Researcher: The target is a BlaI/MecI/CopY family transcriptional regulator from a Planctomycetota bacterium.

Target sequence: MLPVTDLQLDVLRVLWARGEAAVAEVCQDLSQQRQLAPTTVATLLSRLAKRGLVTHRSEGRRHLYRALLSETALREQVLDTVTEEVFDGDVAALVCQLLDARGVAPGDLDRVRQLIDGMDPEDGDDR

Starting minibinder: LRRYEIYDRARSALLDAVERGLSEDDFFEAFEEFAEEIDDEFEDDEEEFDEAILLFNEEYNRLFG

The predicted pose of the binder on its target:
């Protein structure tokens, strides 16, 4: 379903928030929700790097890691998967379902309306 | 069952390092060797890889935390 595991996502969220992070900084940021040894975090980062989702550069004796998979790209992959597997490729059905959900705040609806108003229809803007 | 086997492998690697009286760097090396084996073994299975690494992490914390 997701292109990454929950644990991998937690690591990526630290990298997205910091821009770059050393192993110790990832450990520190995750300490409230996970008790991970520095070697465990280093191994997770190495795994993500093998997959091309993370890269690193050397700074003295340590590596600074940054995400190559952006939060936007992850969101797009998830939406593509849900669209294809749950909505049979029907993007309009997906959008309608989201707008019918009780969790849409009034400010979010206004934001969606503004986005739609700024778009030109692909097949013409007249009925 | 696979989970249990991986737990035993992680525990054995950690206990070997302790028995040798190794420095912190030697513990990192032992863990790195285990992680490379697990990385190769679960190359196409992210959930199994994570589970193996978390089991090692739990045993490390139990022994040294």
């Amino acid at each position: 379903m997701l292109p990454v595991t929950d644990l991998q996502l937690d690591v990526l969220r630290v990298l997205w928030a910091r821009g770059e992070a050393a192993v110790a900084e990832v450990c520190q940021d995750l300490s409230q929700q996970r008790q991970l040894a520095p070697t465990t975090v280093a191994t997770l980062l190495s795994r993500l790097a093998k997959r091309g989702l993370v890269t690193h550069r050397s700074e003295g004796r340590r590596h600074l890691y940054r995400a190559l998979l952006s939060e936007t790209a992850l969101r797009e992959q998830v939406l593509d998967t849900v669209t294809e597997e749950v909505f049979d490729g029907d993007v309009a059905a997906l959008v309608c379902q989201l707008l019918d959900a009780r969790g849409v705040a009034p400010g979010d609806l206004d934001r969606v309306r503004q986005l739609i108003d700024g778009m030109d229809p692909e097949d013409g803007d007249d009925r | 069952l696979r989970r249990y086997e991986i737990y035993d492998r992680a525990r054995s690697a950690l206990l070997d390092a302790v028995e040798r009286g190794l420095s912190e760097d030697d513990f990192f090396e032992a863990f790195e060797e285990f992680a490379e084996e697990i990385d190769d073994e679960f190359e196409d299975d992210e959930e199994e890889f994570d589970e193996a690494i978390l089991l090692f992490n739990e045993e490390y914390n139990r022994l040294f935390g």

Modeller: All structures and binding changes here are computational predictions, not experimental observations.

Researcher: What does Glu46Lys do to the binder?

Modeller: It is predicted to bind more weakly. Glu46, on helix 3, hydrogen-bonds to the target's Gln8 and forms salt bridges with its Arg47 and Arg51. The mutant cannot be placed reliably, but lysine would probably be repelled by those arginines.

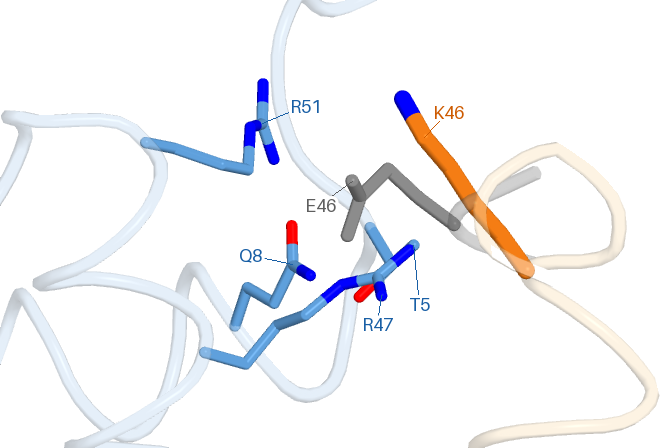
Glu46Lys overlaid on the earlier pose near the target's Gln8, Arg47 and Arg51, with the old side chain gray, the new one orange and target residues blue. Each close-up shows one of several predicted models, with close polar atoms joined by dashes; only those that persist from model to model count as bonds in the text.

Researcher: What about Ala35Glu/Glu47Gln/Leu54Phe?

Modeller: Predicted binding is reduced, so the starting design remains the template, the best so far. There, Ala35 on helix 2 touches the target's Thr43, while Glu47 and Leu54 on helix 3 meet its Thr5 and Leu7. Larger side chains may crowd these spots, but the new pose is uncertain and no mutation can be singled out.

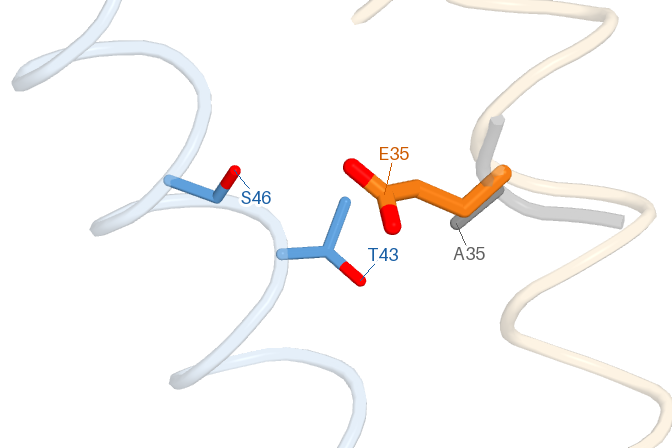
Ala35Glu beside the target's Thr43 and Ser46.

Researcher: And Glu46Arg/Phe49Gly/Tyr60Met?

Modeller: Predicted affinity is lower, with no dependable pose. Position 46 again turns positive opposite the target's arginines. Helix 3 also gives up the rings of Phe49, which lies against the target's Thr43 and Arg47, and Tyr60, which touches its Ala37. Any of these could contribute.

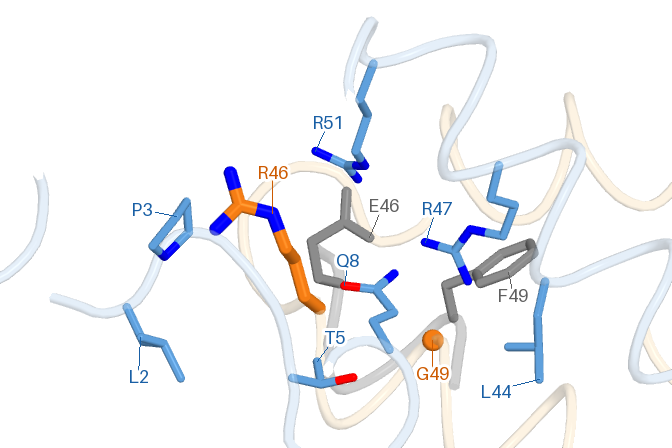
Glu46Arg and Phe49Gly near the target's Gln8, Leu44, Arg47 and Arg51.

Researcher: How does Phe31Met/Asp50Glu/Leu54Ser fare?

Modeller: This design is predicted to bind much more weakly. In the template, Phe31 on helix 2 covers the target's Thr39, Thr40 and Thr43. Asp50 on helix 3 hydrogen-bonds to the target's Thr5 and, like Leu54, touches its Leu7. Serine offers less nonpolar surface and glutamate may overreach, though the mutant's placement is too uncertain to tell.

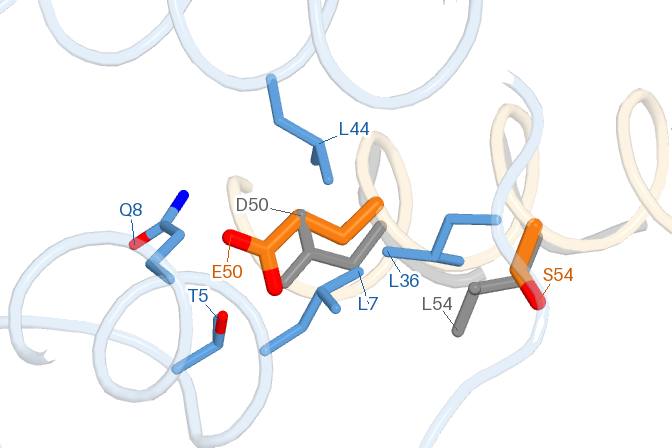
Asp50Glu and Leu54Ser overlaid on the earlier pose near the target's Thr5 and Leu7.

Researcher: What happens with Phe49Gly alone?

Modeller: Predicted binding is reduced, and no clear pose emerges. Glycine removes the ring resting on the target's Thr43 and Arg47, and may also loosen helix 3. This mutation is harmful by itself, although that doesn't clear its earlier companions.

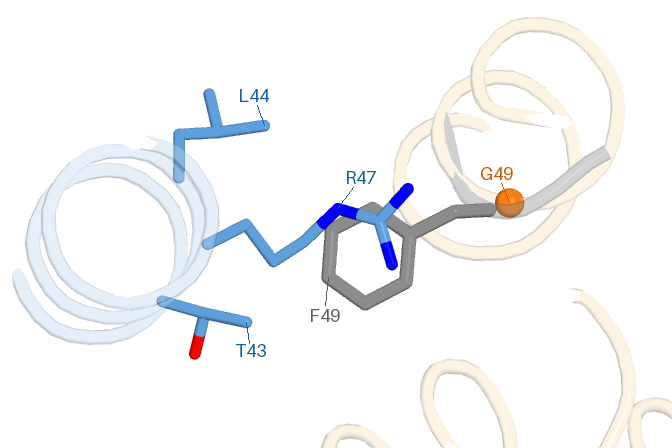
Phe49Gly beside the target's Thr43, Leu44 and Arg47.

Researcher: What does Asp39Leu change?

Modeller: Predicted binding is essentially unchanged, and the template stays. Asp39, on helix 2, forms salt bridges with the target's Arg47 and Lys50. Leucine loses them but leans against that arginine and keeps the backbone hydrogen bond to it. The binder's Phe31 and Glu43 also lose contacts. The salt bridges seem dispensable, perhaps because nonpolar contact compensates.

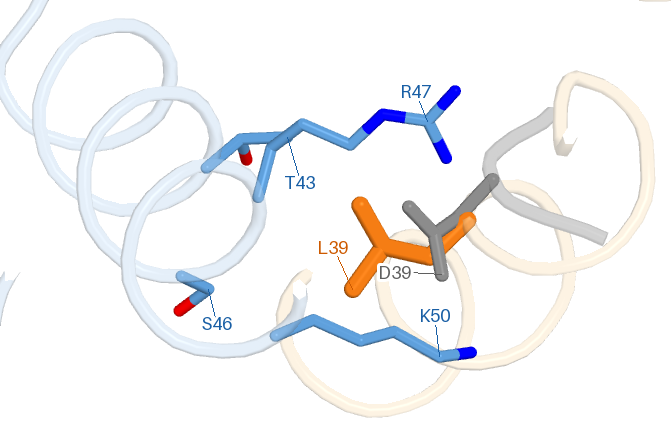
Asp39Leu near the target's Arg47 and Lys50.

Researcher: And Asp39Arg/Asp45Met/Leu54Phe?

Modeller: Predicted affinity is far lower, without a trustworthy pose. Arginine brings positive charge toward the target's Arg47 and Lys50, plausibly costlier than just removing an acid. The binder's loop residue Asp45 only grazes that Arg47, and phenylalanine adds bulk beside the target's Leu7. Their separate effects are unknown.

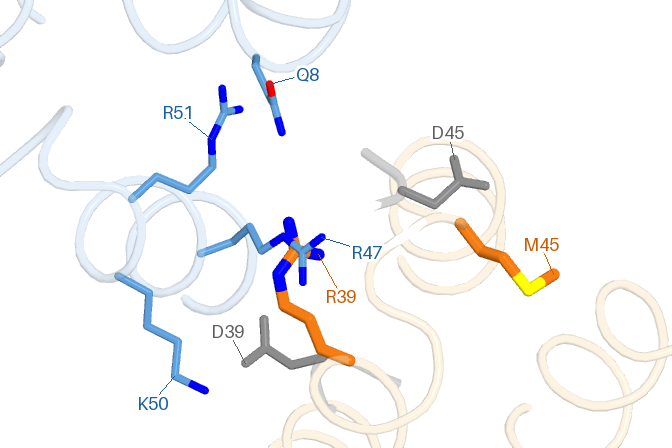
Asp39Arg and Asp45Met overlaid on the earlier pose near the target's Arg47, Lys50 and Arg51.

Researcher: How does Phe28Asn/Phe31Leu/Glu46Asp fare?

Modeller: It is predicted to bind more tightly and becomes the template. Asn28, on helix 2, keeps phenylalanine's contact with the target's Thr39 and adds a hydrogen bond to it. Leu31 still touches the target's Thr39 and Thr40 but no longer its Thr43. Asp46 keeps the salt bridges and the hydrogen bond to the target's Gln8, and now nestles against that glutamine. These polar pairings may help, but the credit belongs to the combination.

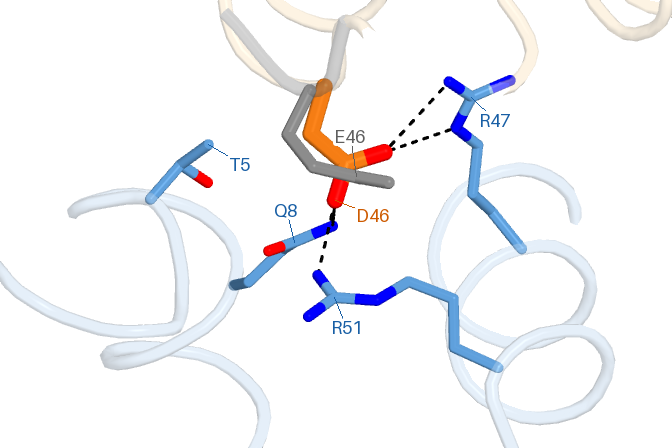
Glu46Asp among the target's Thr5, Gln8, Arg47 and Arg51.

Researcher: What does Leu31Glu do on that template?

Modeller: Predicted binding is reduced. The binder shifts, and residue 31 leaves the target's Thr39 and Thr40 for its Leu36 and Ala37, hydrogen-bonding to the Ala37 backbone. Despite some new contacts elsewhere, Asn28 loses the target's Thr39, and Asp39 loses its salt bridge to the target's Lys50. A charge seems poorly suited to leucine's spot.

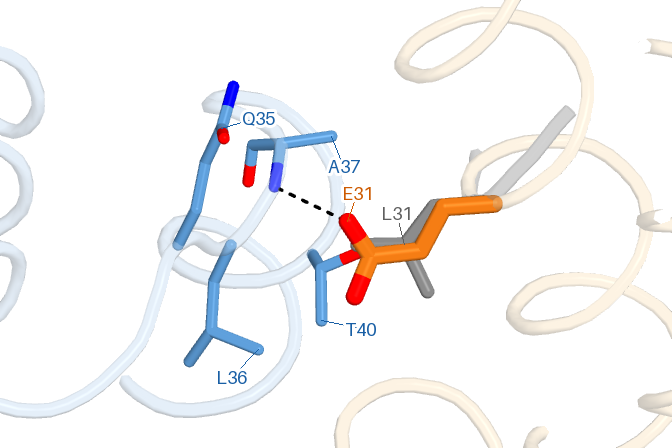
Leu31Glu near the target's Leu36, Ala37 and Thr40, with the old binder overlaid on the new pose.

Researcher: What about Phe49Trp?

Modeller: Predicted affinity is about the same, so phenylalanine stays. Tryptophan keeps contact with the target's Thr43 and Arg47 and reaches its Leu44, while the binder's Ile53 loses touch with that threonine. The gain and loss may cancel.

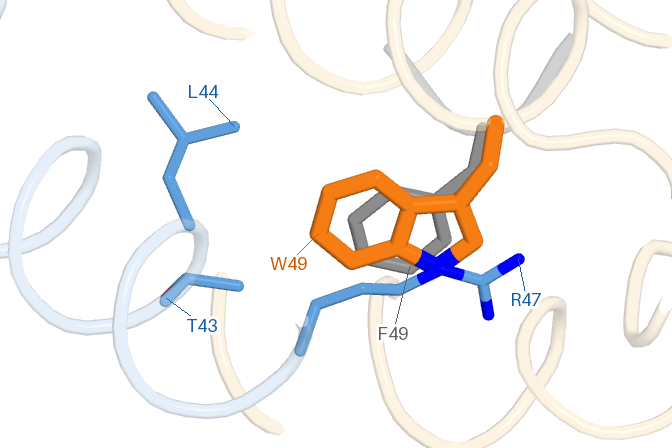
Phe49Trp against the target's Thr43, Leu44 and Arg47.

Researcher: And Phe49Arg?

Modeller: That design is predicted to bind far more weakly. Its pose is unresolved, but it would put a positive charge where a ring lay against the target's Arg47. Together with glycine and tryptophan, this suggests the position needs a large, uncharged side chain.

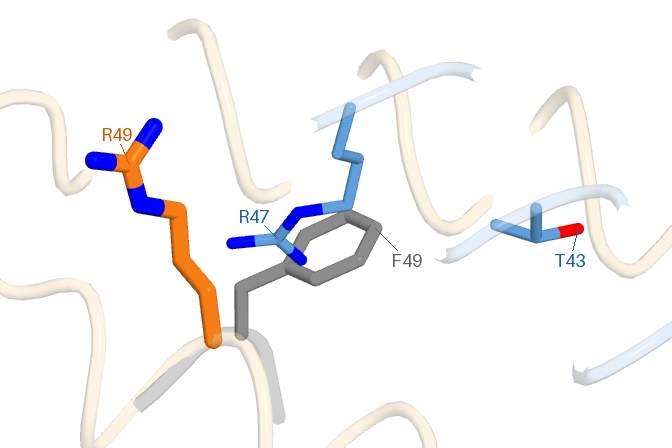
Phe49Arg beside the target's Thr43 and Arg47.

Researcher: What comes of Glu32Leu/Glu36Pro/Phe49Trp?

Modeller: Predicted binding is reduced. Neither of these helix 2 glutamates has a lasting target contact. Leu32 gains one with the target's Thr39, Pro36 makes none, and Trp49 again reaches the target's Leu44. Since tryptophan alone is neutral, the helix 2 mutations are the likelier cause, perhaps through proline distorting the helix.

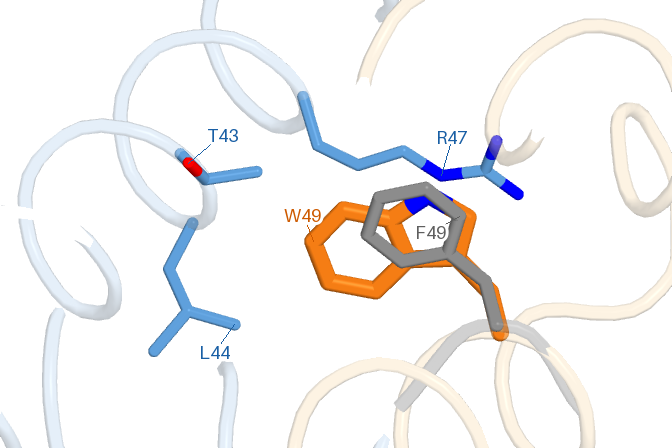
Phe49Trp, from the combined design, beside the target's Thr43, Leu44 and Arg47.

Researcher: How about Asp50Lys in the binder?

Modeller: Predicted affinity is much lower, and the binder's position becomes uncertain. Aspartate hydrogen-bonds to the target's Thr5 and sits against its Leu7, at the start of a helix, where negative charge is generally favorable. A long, positive lysine probably suits neither the space nor the charge.

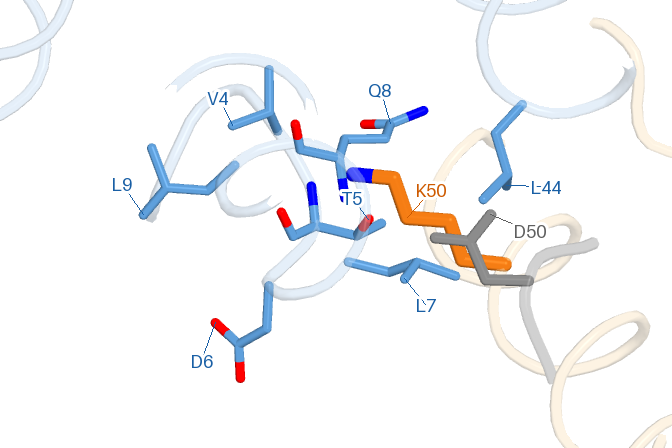
Asp50Lys overlaid on the earlier pose near the target's Thr5, Leu7 and Gln8.

Researcher: What does Asn61Tyr do?

Modeller: It is predicted to bind much more tightly, and this design becomes the template. Asn61, late in helix 3, contacts only the target's Gln35, hydrogen-bonding to its backbone. Tyrosine lies along the target's Gln35, Leu36 and Ala37 and hydrogen-bonds to the backbone of the latter two. A broad ring with a polar tip seems well matched to this loop. The binder's Asp39 also settles against the target's Lys50.

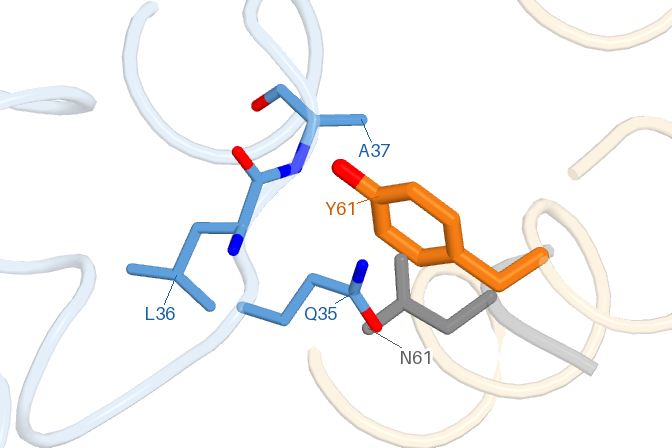
Asn61Tyr along the target's Gln35, Leu36 and Ala37.

Researcher: And Leu15Arg/Glu29Arg/Phe49Trp?

Modeller: Predicted binding is reduced. Positions 15 and 29, on helices 1 and 2, have no persistent target contact before or after. Trp49 adds the target's Leu44, while Ile53 loses its contact with the target's Thr43 and Asp39 no longer rests against the target's Lys50. The contacts don't clearly explain the drop; added positive charge near a basic surface is one possibility.

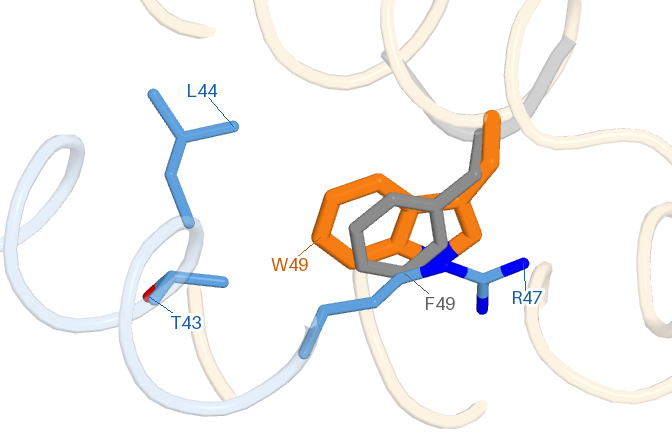
Phe49Trp, in this combination, near the target's Thr43, Leu44 and Arg47.

Researcher: What does Leu31Glu do with Tyr61 in place?

Modeller: Predicted affinity is far lower than the template's. The pose shifts again, with glutamate leaving the target's Thr39 for its Leu36 and Ala37. Asn28 loses its hydrogen bond to that threonine, and contacts gained by the binder's Glu32, Asp39 and Phe49 apparently don't compensate.

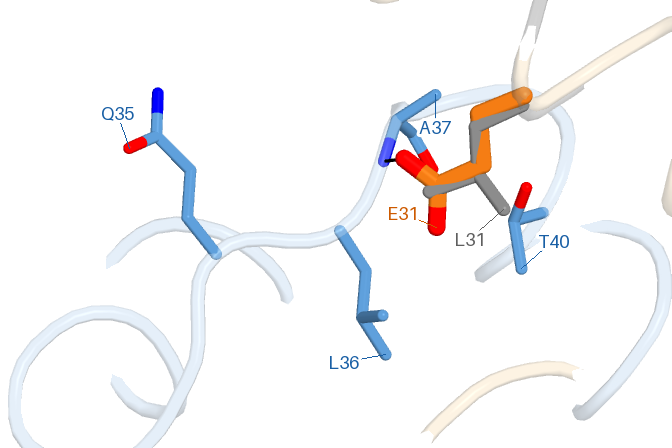
Leu31Glu near the target's Gln35, Leu36 and Ala37, with the old binder overlaid on the new pose.

Researcher: What about Asn57Asp?

Modeller: This design is predicted to bind much more weakly. Asn57, on helix 3, hydrogen-bonds to the target's Thr40 and the backbone of its Gln35 and Ala37, while touching its Leu36. Aspartate keeps all but the Gln35 bond. The likely reason is that it cannot donate a hydrogen bond to a backbone carbonyl, and leaves a charge there instead.

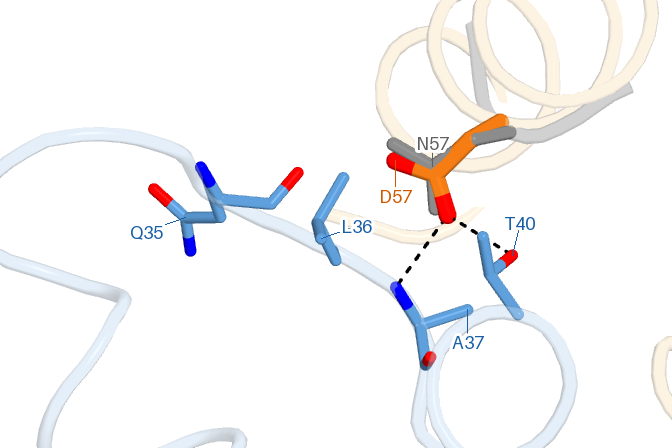
Asn57Asp among the target's Gln35, Leu36, Ala37 and Thr40.

Researcher: Which design comes out best?

Modeller: The one carrying Phe28Asn/Phe31Leu/Glu46Asp/Asn61Tyr. It is predicted to bind much more tightly than the starting design, with a confidently modelled interface.

Final sequence: LRRYEIYDRARSALLDAVERGLSEDDFNEALEEFAEEIDDEFEDDDEEFDEAILLFNEEYYRLFG

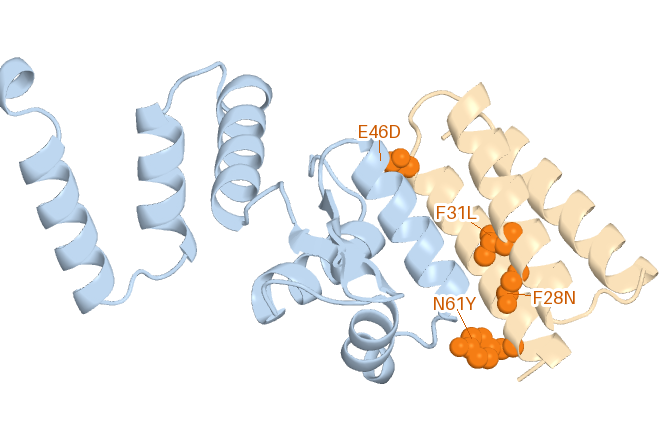
The final complex, with the target pale blue, the binder pale orange and side chains that differ from the start as orange spheres.

Researcher: What does this target want from a binder?

Modeller: The predictions favor an interface carried mainly by helix 3. Against the target's Gln35 to Ala37 loop, they favor tyrosine at binder position 61 and a neutral amide at 57. Position 49 suits an aromatic ring against the target's Thr43 and Arg47. Position 46 suits an acid facing the target's Arg47 and Arg51, and 50 suits aspartate beside its Thr5. On helix 2, Asn28 and Leu31 meet the target's Thr39, though their benefit appears only in combination with Asp46.

The predictions disfavor positive charge at binder positions 46, 49 and 50, and possibly 39, where leucine is tolerated. They also disfavor glycine at 49 and acids at 31 and 57.